The target is a putative pre-16S rRNA nuclease from Chlamydiota.

Target sequence: MNSIPSEKKLPKRILGIDYGQKRLGLAISDERKIIATPLITFLAEQRSEQTVAKFIDYITKLQESNKYIIEEMVIGLPLMMNGTTGLLADEVKHFVSLLEKSCAIPIKTWDERLSTVQAERSLREGHMTRRQRTKVVDTVSATIILQSYLDSKGNTFALS

Starting minibinder: NEGLTPKEREIKIQADIYREIIAPLLPIYYDLFARIKALGGGEEAERLKKEFLDVMVEIAEAQIALYDVQQQ

Predicted starting complex, target first:
């Protein structure tokens, strides 16, 4: 019975998002949800609704092309160092509300107070040019955000 | 090449970028990640983190290149 070939169940992954007014950094987990890897920097549109529509189209095509399902999205919530929200955090919350109206994928906000700073510092300490850093910093930041989330779930202990 | 439509050629180019550039980097990325986690910190872990970042950047650049081809 179980030896009958069947259509494979598509693997499920988690998408990480570093929100910005002009650009979204994207990262994707592996199927075991242990490791985050960078994807792209996605350009925002002038209006948030247009950005959401473009983003939904992109992730739909991403899932089709790569034969996986995004089961959850994690978006960085830039809290101030005292833990309260600022103006950018309000923009993130607005973007999340628009996404929730447009797709059924669950969205989790995640503390990212230091992720962009960590990405910028790490890239500057390397041999990266300013032009190279500009191209990748957003997706590297998204990778850090997503990795922090994955680590919080305890998946890293699979190394035993 | 010669027998492919423009659409088929674009799909092949995208598959080649993934297969020839991104896919070979992933095992290296995963191995560095596992080694860094096993060390749990220290001087060697910090050195490996630099290599890990370099591979992450290579993957990011290749993913951006793949996306650019997809926009053509």
């Amino acid at each position: 019975m179980n030896s009958i070939p069947s259509e494979k169940k598509l693997p499920k992954r988690i998408l990480g998002i570093d929100y910005g007014q002009k650009r979204l950094g994207l990262a994707i987990s592996d199927e075991r949800k242990i490791i985050a890897t960078p994807l792209i920097t996605f350009l925002a549109e002038q209006r948030s609704e247009q950005t959401v529509a473009k983003f939904i189209d992109y992730i739909t095509k991403l899932q089709e092309s790569n034969k996986y399902i995004i089961e959850e999205m994690v978006i960085g919530l830039p809290l101030m160092m005292n833990g309260t929200t600022g103006l950018l955090a309000d923009e993130v919350k607005h973007f999340v509300s628009l996404l929730e109206k447009s797709c059924a994928i669950p969205i989790k906000t995640w503390d990212e107070r230091l992720s962009t700073v960590q990405a910028e510092r790490s890239l500057r300490e390397g041999h990266m040019t300013r032009r190279q850093r500009t191209k990748v910093v957003d997706t590297v930041s998204a990778t850090i955000i997503l990795q922090s989330y994955l680590d919080s779930k305890g998946n890293t202990f699979a190394l035993s | 090449n010669e027998g492919l439509t423009p659409k088929e050629r674009e799909i092949k180019i995208q598959a080649d970028i993934y297969r020839e550039i991104i896919a070979p980097l992933l095992p290296i990325y995963y191995d560095l990640f596992a080694r860094i986690k096993a060390l749990g910190g220290g001087e060697e872990a910090e050195r490996l983190k630099k290599e890990f970042l370099d591979v992450m950047v290579e993957i990011a650049e290749a993913q951006i290149a793949l996306y650019d081809v997809q926009q053509q």

Every structure and every change in binding described here is a computed prediction, not a measurement.

The first mutant is Ala60→Val/Tyr67→Phe, on the binder's second helix. In the starting design, our initial reference, Ala60 rests against target Pro38 and Val136, and Tyr67 against target Ile40 and Tyr58. The mutant underperforms badly in silico, with no reliable binding position. Valine may crowd the alanine's site, though either substitution could be responsible.

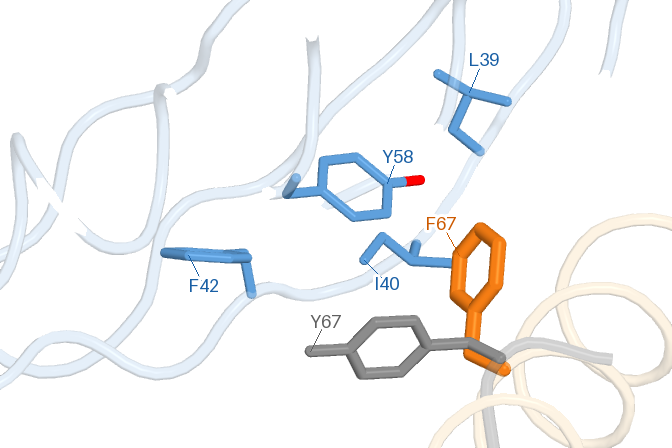
Tyr67→Phe is shown near target Ile40 and Tyr58, with the old side chain gray, the new one orange and target residues blue. Each close-up shows one of several predicted models, with close polar atoms joined by dashes; the text goes by what most predictions agree on, which may be fewer bonds.

Leu53→Tyr/Tyr67→Leu changes the same tyrosine and a leucine touching target Ser122 and Leu123. The result is a poorer predicted binder that docks differently. Tyr53 hydrogen-bonds to the target's Leu123 backbone and reaches Arg124, His127 and Met128, while Leu67 meets target Pro38. These contacts apparently do not compensate for the original arrangement.

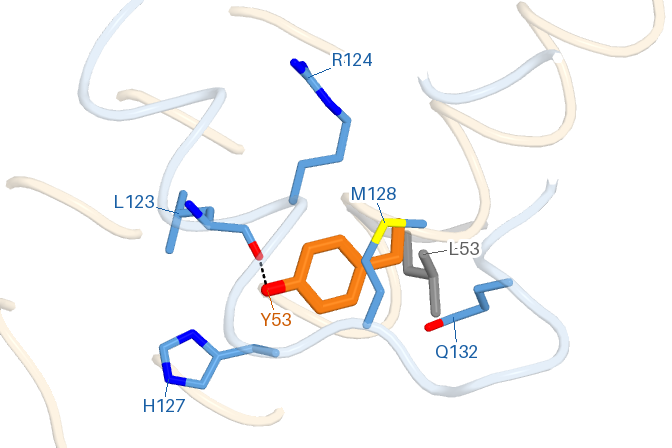
Leu53→Tyr is shown with target Leu123, Arg124, His127 and Met128.

Ala60→Leu/Glu61→Tyr enlarges the alanine facing target Pro38 and replaces a glutamate that grazes target Gln132 and Val136. Predicted binding falls sharply, and no dependable complex emerges. Crowding at position 60 is again plausible.

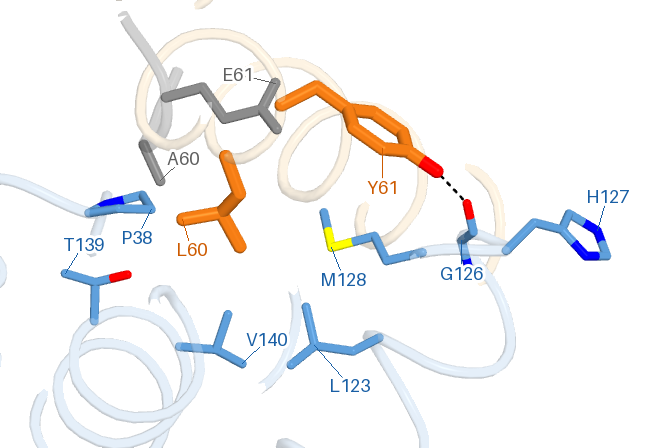
Ala60→Leu/Glu61→Tyr is shown near target Pro38, Met128 and Val140.

In Ala34→Asp/Val57→Thr, the original alanine has no lasting target contact, while the valine leans on target Met128. This mutant greatly underperforms in silico and cannot be placed reliably. A hydroxyl may suit the methionine poorly, or aspartate may destabilize the binder's first helix.

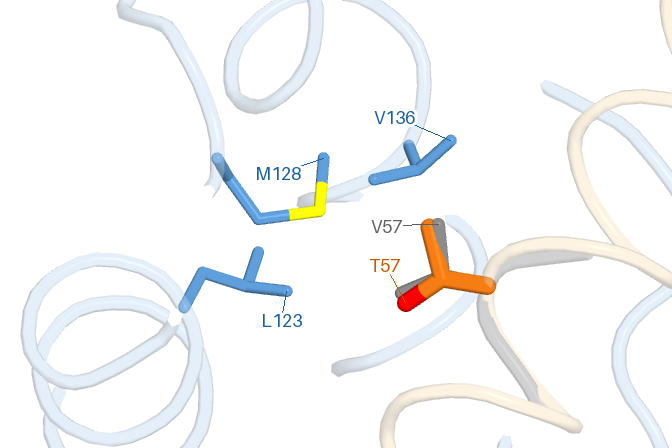
Val57→Thr is shown with target Leu123, Met128 and Val136.

Ala15→Glu/Glu61→Met alters an alanine outside the interface and the glutamate skimming target Gln132 and Val136. It outperforms the reference in silico and replaces it, so both substitutions carry forward. Met61 now packs against both those residues, whereas Glu15 makes no regular contact. The flexible, nonpolar methionine is the likelier contributor, although it is not tested alone.

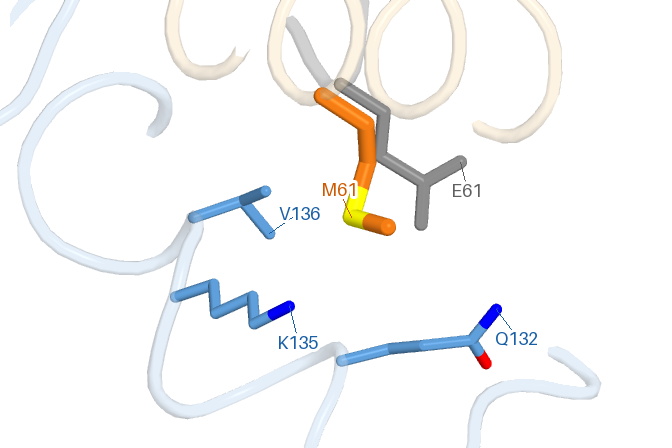
Glu61→Met is shown beside target Gln132, Lys135 and Val136.

Leu53→Phe/Ala60→Glu revisits the leucine on target Ser122 and Leu123 and the alanine on target Pro38 and Val136. It is a far poorer predicted binder. In a different orientation, Phe53 meets target Val140 and Ile144, and Glu60 touches target Pro38 and hydrogen-bonds to Thr139. The original fit may not accommodate these larger side chains.

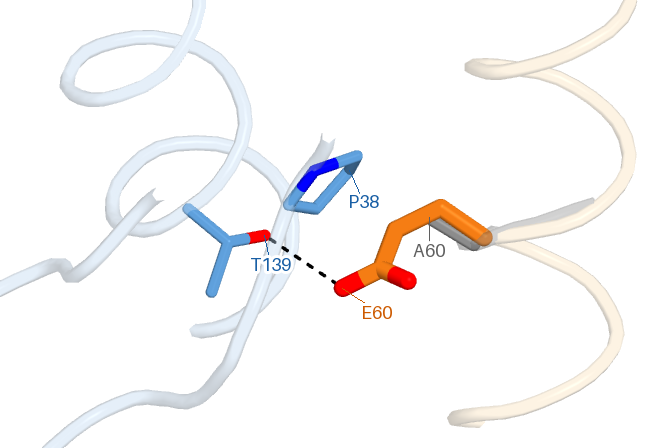
Ala60→Glu is shown with target Pro38 and Thr139.

Ala60→Arg/Ile64→Ala lengthens that same alanine and trims an isoleucine lying against target Ile40. In silico, it underperforms by a wide margin. No credible docking remains, possibly because a bulky charge enters a nonpolar site while neighboring packing is removed.

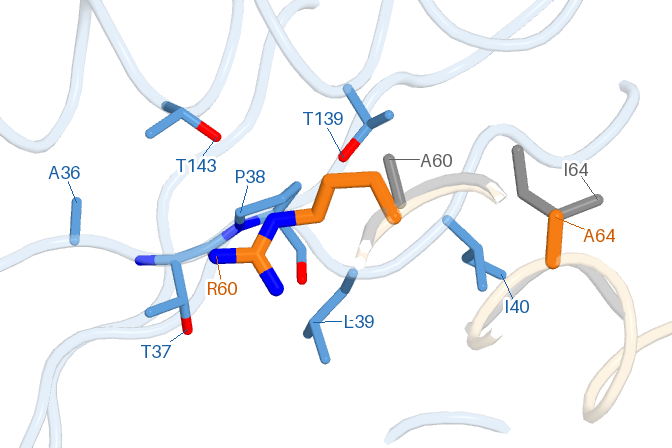
Ala60→Arg/Ile64→Ala is shown near target Pro38, Leu39 and Ile40.

Tyr30→Val/Tyr67→Ile replaces two rings, the first touching target Ile35 and the second target Ile40 and Tyr58. Predicted binding is much poorer. Val30 only brushes Ile35, and Ile67 has no consistent partner, suggesting that the shorter side chains lack the necessary reach.

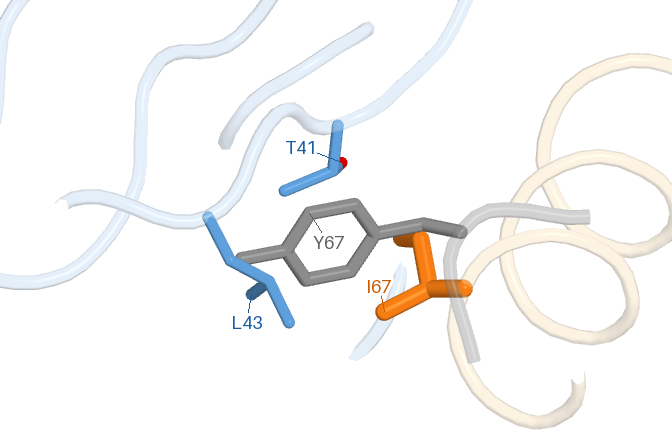
Tyr67→Ile is shown with target Thr41 and Leu43.

Pro24→Gly/Lys37→Arg lies in the binder's first helix, where the proline has no regular target contact and the lysine forms a salt bridge with target Asp151. This is a better predicted binder and becomes the reference. Arg37 keeps the bridge, and Gly24 stays off the interface. Arginine may pair more favorably with the carboxylate, but the unchanged contacts do not explain the gain.

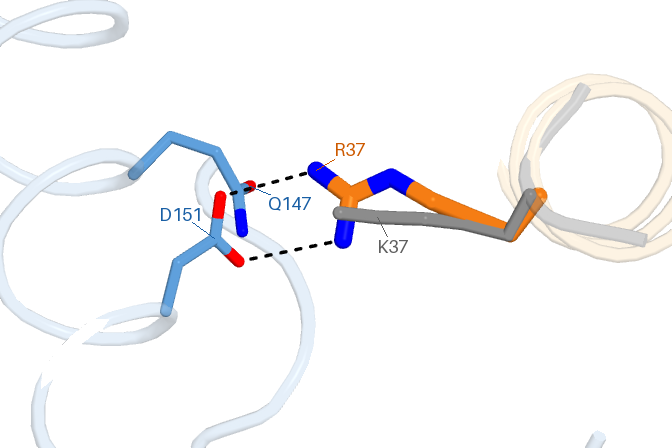
Lys37→Arg is shown beside target Gln147 and Asp151.

Arg37→Glu/Ile64→Tyr reverses the charge facing target Asp151 and enlarges the residue on target Ile40. The mutant underperforms in silico. Tyr64 retains Ile40 and binder Leu53 gains target Leu123, but the salt bridge disappears, as does binder Tyr29's packing against target Ala36. Repulsion between the two acids is a likely contributor.

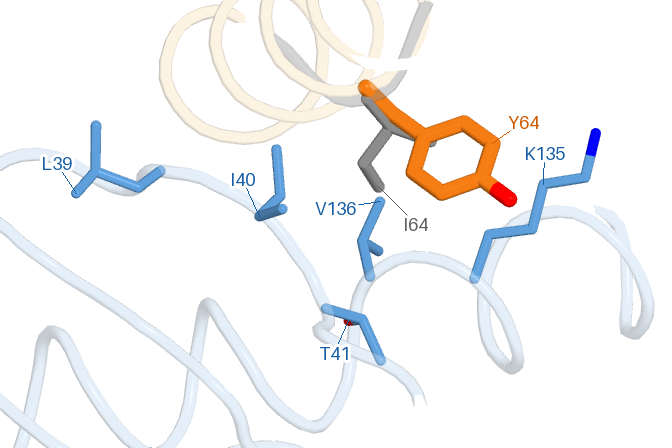
Ile64→Tyr is shown near target Ile40, Lys135 and Val136.

Tyr30→Phe/Ile59→Lys changes residues that contact target Ile35 and Pro38, respectively. A much poorer predicted binder results. Neither new side chain holds a contact, binder Val57 loses target Met128, and binder Ala60 loses target Val136. Lysine may be ill suited to the nonpolar proline, though the missing hydroxyl could also matter.

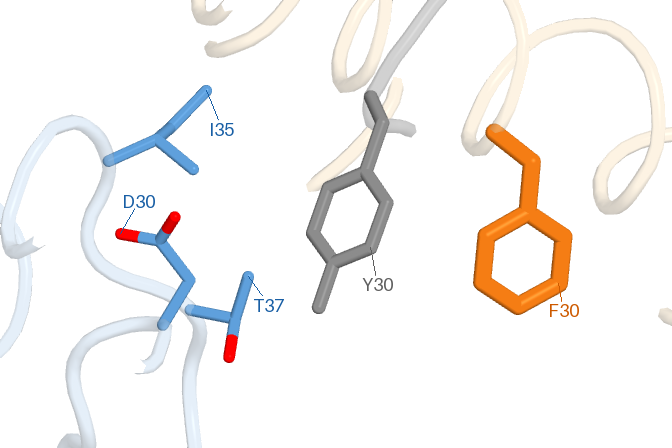
Tyr30→Phe is shown with target Asp30, Ile35 and Thr37.

Next comes Tyr29→Arg/Ala60→Gly. The tyrosine lies across target Ile35, Ala36 and Thr37 and hydrogen-bonds to the Ala36 backbone; the alanine touches target Pro38 and Val136. The pair underperforms severely in silico, leaving the binder's placement uncertain. Losing the ring could explain this, as could glycine's reduced packing and low helix propensity.

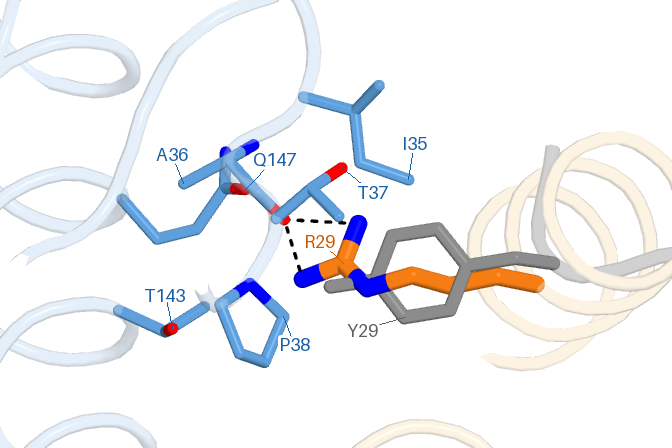
Tyr29→Arg is shown beside target Ile35, Ala36 and Thr37.

Met61→Tyr/Tyr67→Glu replaces the methionine, now resting on target Val136, and the tyrosine on target Ile40 and Tyr58. Predicted binding is about level, so the reference stays. Tyr61 contacts target Met128 and Val136, while Glu67 only skims the surface. The binder shifts, bringing Phe52 onto target Ile35 and Asp54 into a salt bridge with target Arg124. These gains may offset the lost bridge to target Asp151 and lost packing on target Ala36 and Ser122.

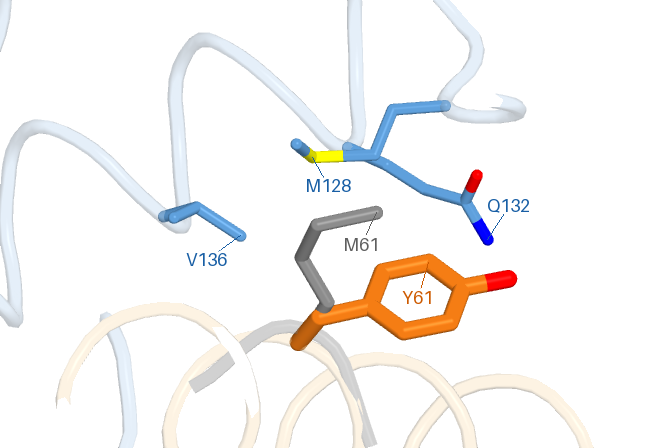
Met61→Tyr is shown with target Met128, Gln132 and Val136.

Tyr29→Asp/Ala60→Pro exchanges the ring spanning target Ile35 to Thr37 and the alanine beside target Pro38. It falls far below the reference in silico and yields no trustworthy complex. Proline probably disrupts the second helix, and aspartate is unlikely to replace the ring's packing.

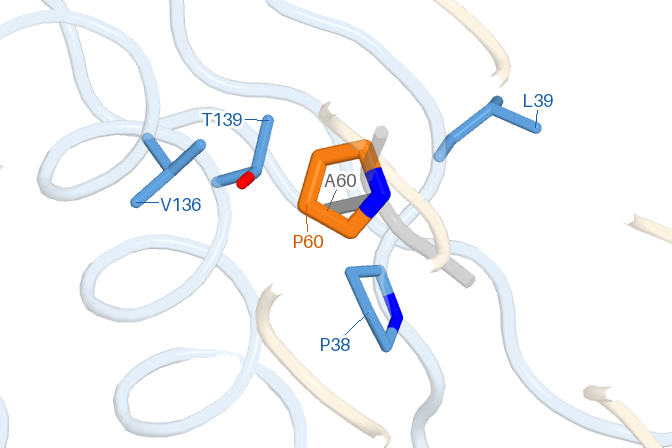
Ala60→Pro is shown near target Pro38 and Val136.

Tyr29→Trp/Ala60→Leu puts larger hydrophobic side chains at those same two contact sites. This is a far poorer predicted binder, without a convincing bound arrangement. Leucine may overfill its site, and tryptophan may not reproduce the tyrosine's hydrogen bond.

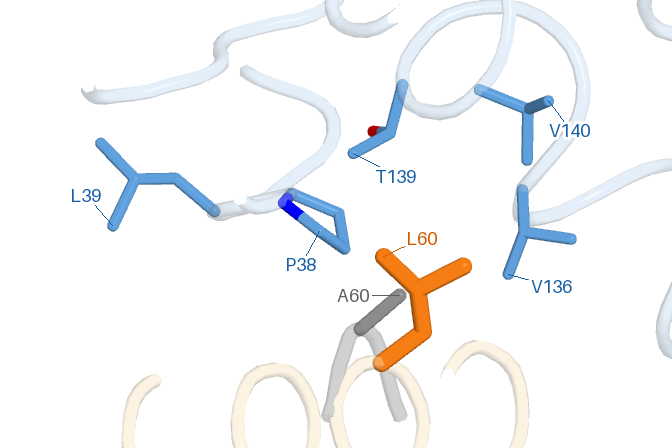
Ala60→Leu is shown with target Pro38, Val136 and Val140.

Leu26→Ala/Gln63→Arg alters a leucine that grazes target Thr37 and a glutamine against target Leu39. Predicted binding is essentially unchanged, and the reference is kept. Arg63 retains Leu39 and hydrogen-bonds to target Thr37 and the Pro38 backbone, while Ala26 loses contact. The new bonds may merely repay the cost of displacing water.

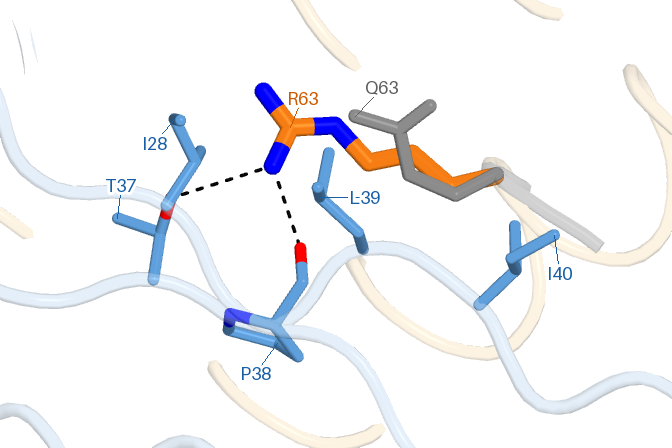
Gln63→Arg is shown beside target Thr37, Pro38 and Leu39.

The best design overall carries Ala15→Glu/Pro24→Gly/Lys37→Arg/Glu61→Met. It is a far better predicted binder than the starting design, with a confidently modelled interface.

Final sequence: NEGLTPKEREIKIQEDIYREIIAGLLPIYYDLFARIRALGGGEEAERLKKEFLDVMVEIAMAQIALYDVQQQ

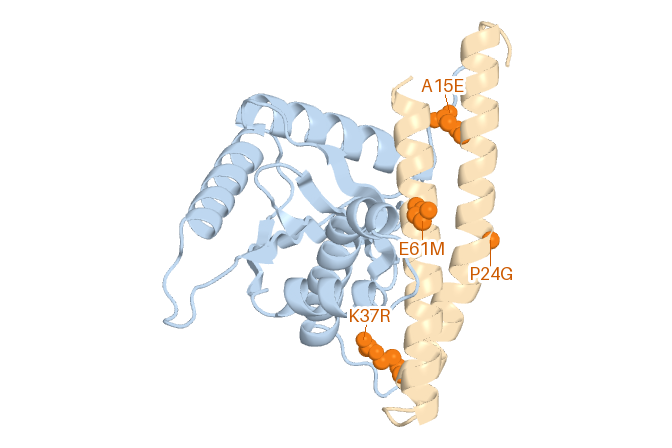
The final complex shows the target in pale blue, the binder in pale orange and the substituted side chains as orange spheres.

For this target, the predictions favor a largely nonpolar binding face with a few polar anchors. On the binder's first helix, Tyr29, Tyr30 and Phe33 cover the region around target Ile35, with Tyr29 adding a hydrogen bond to the target backbone. Position 37 suits a positive side chain, arginine in the best design, opposite target Asp151.

On the second helix, Met56, Ile59 and Ala60 meet target Pro38, while Val57 and Met61 supply nonpolar packing around target Val136. Binder Gln63, Ile64 and Tyr67 extend the interface over target Leu39 and Ile40. There is some latitude at positions 61, 63 and 67, where certain paired substitutions leave predicted binding level.

The predictions argue against an acid at binder position 37, added polarity at 57 or 59, and replacing Tyr29 or Tyr30. Most consistently, they favor keeping the small, helix-forming Ala60, since every mutant that changes it fares far worse. Because all substitutions come in pairs, each single-position preference remains an inference.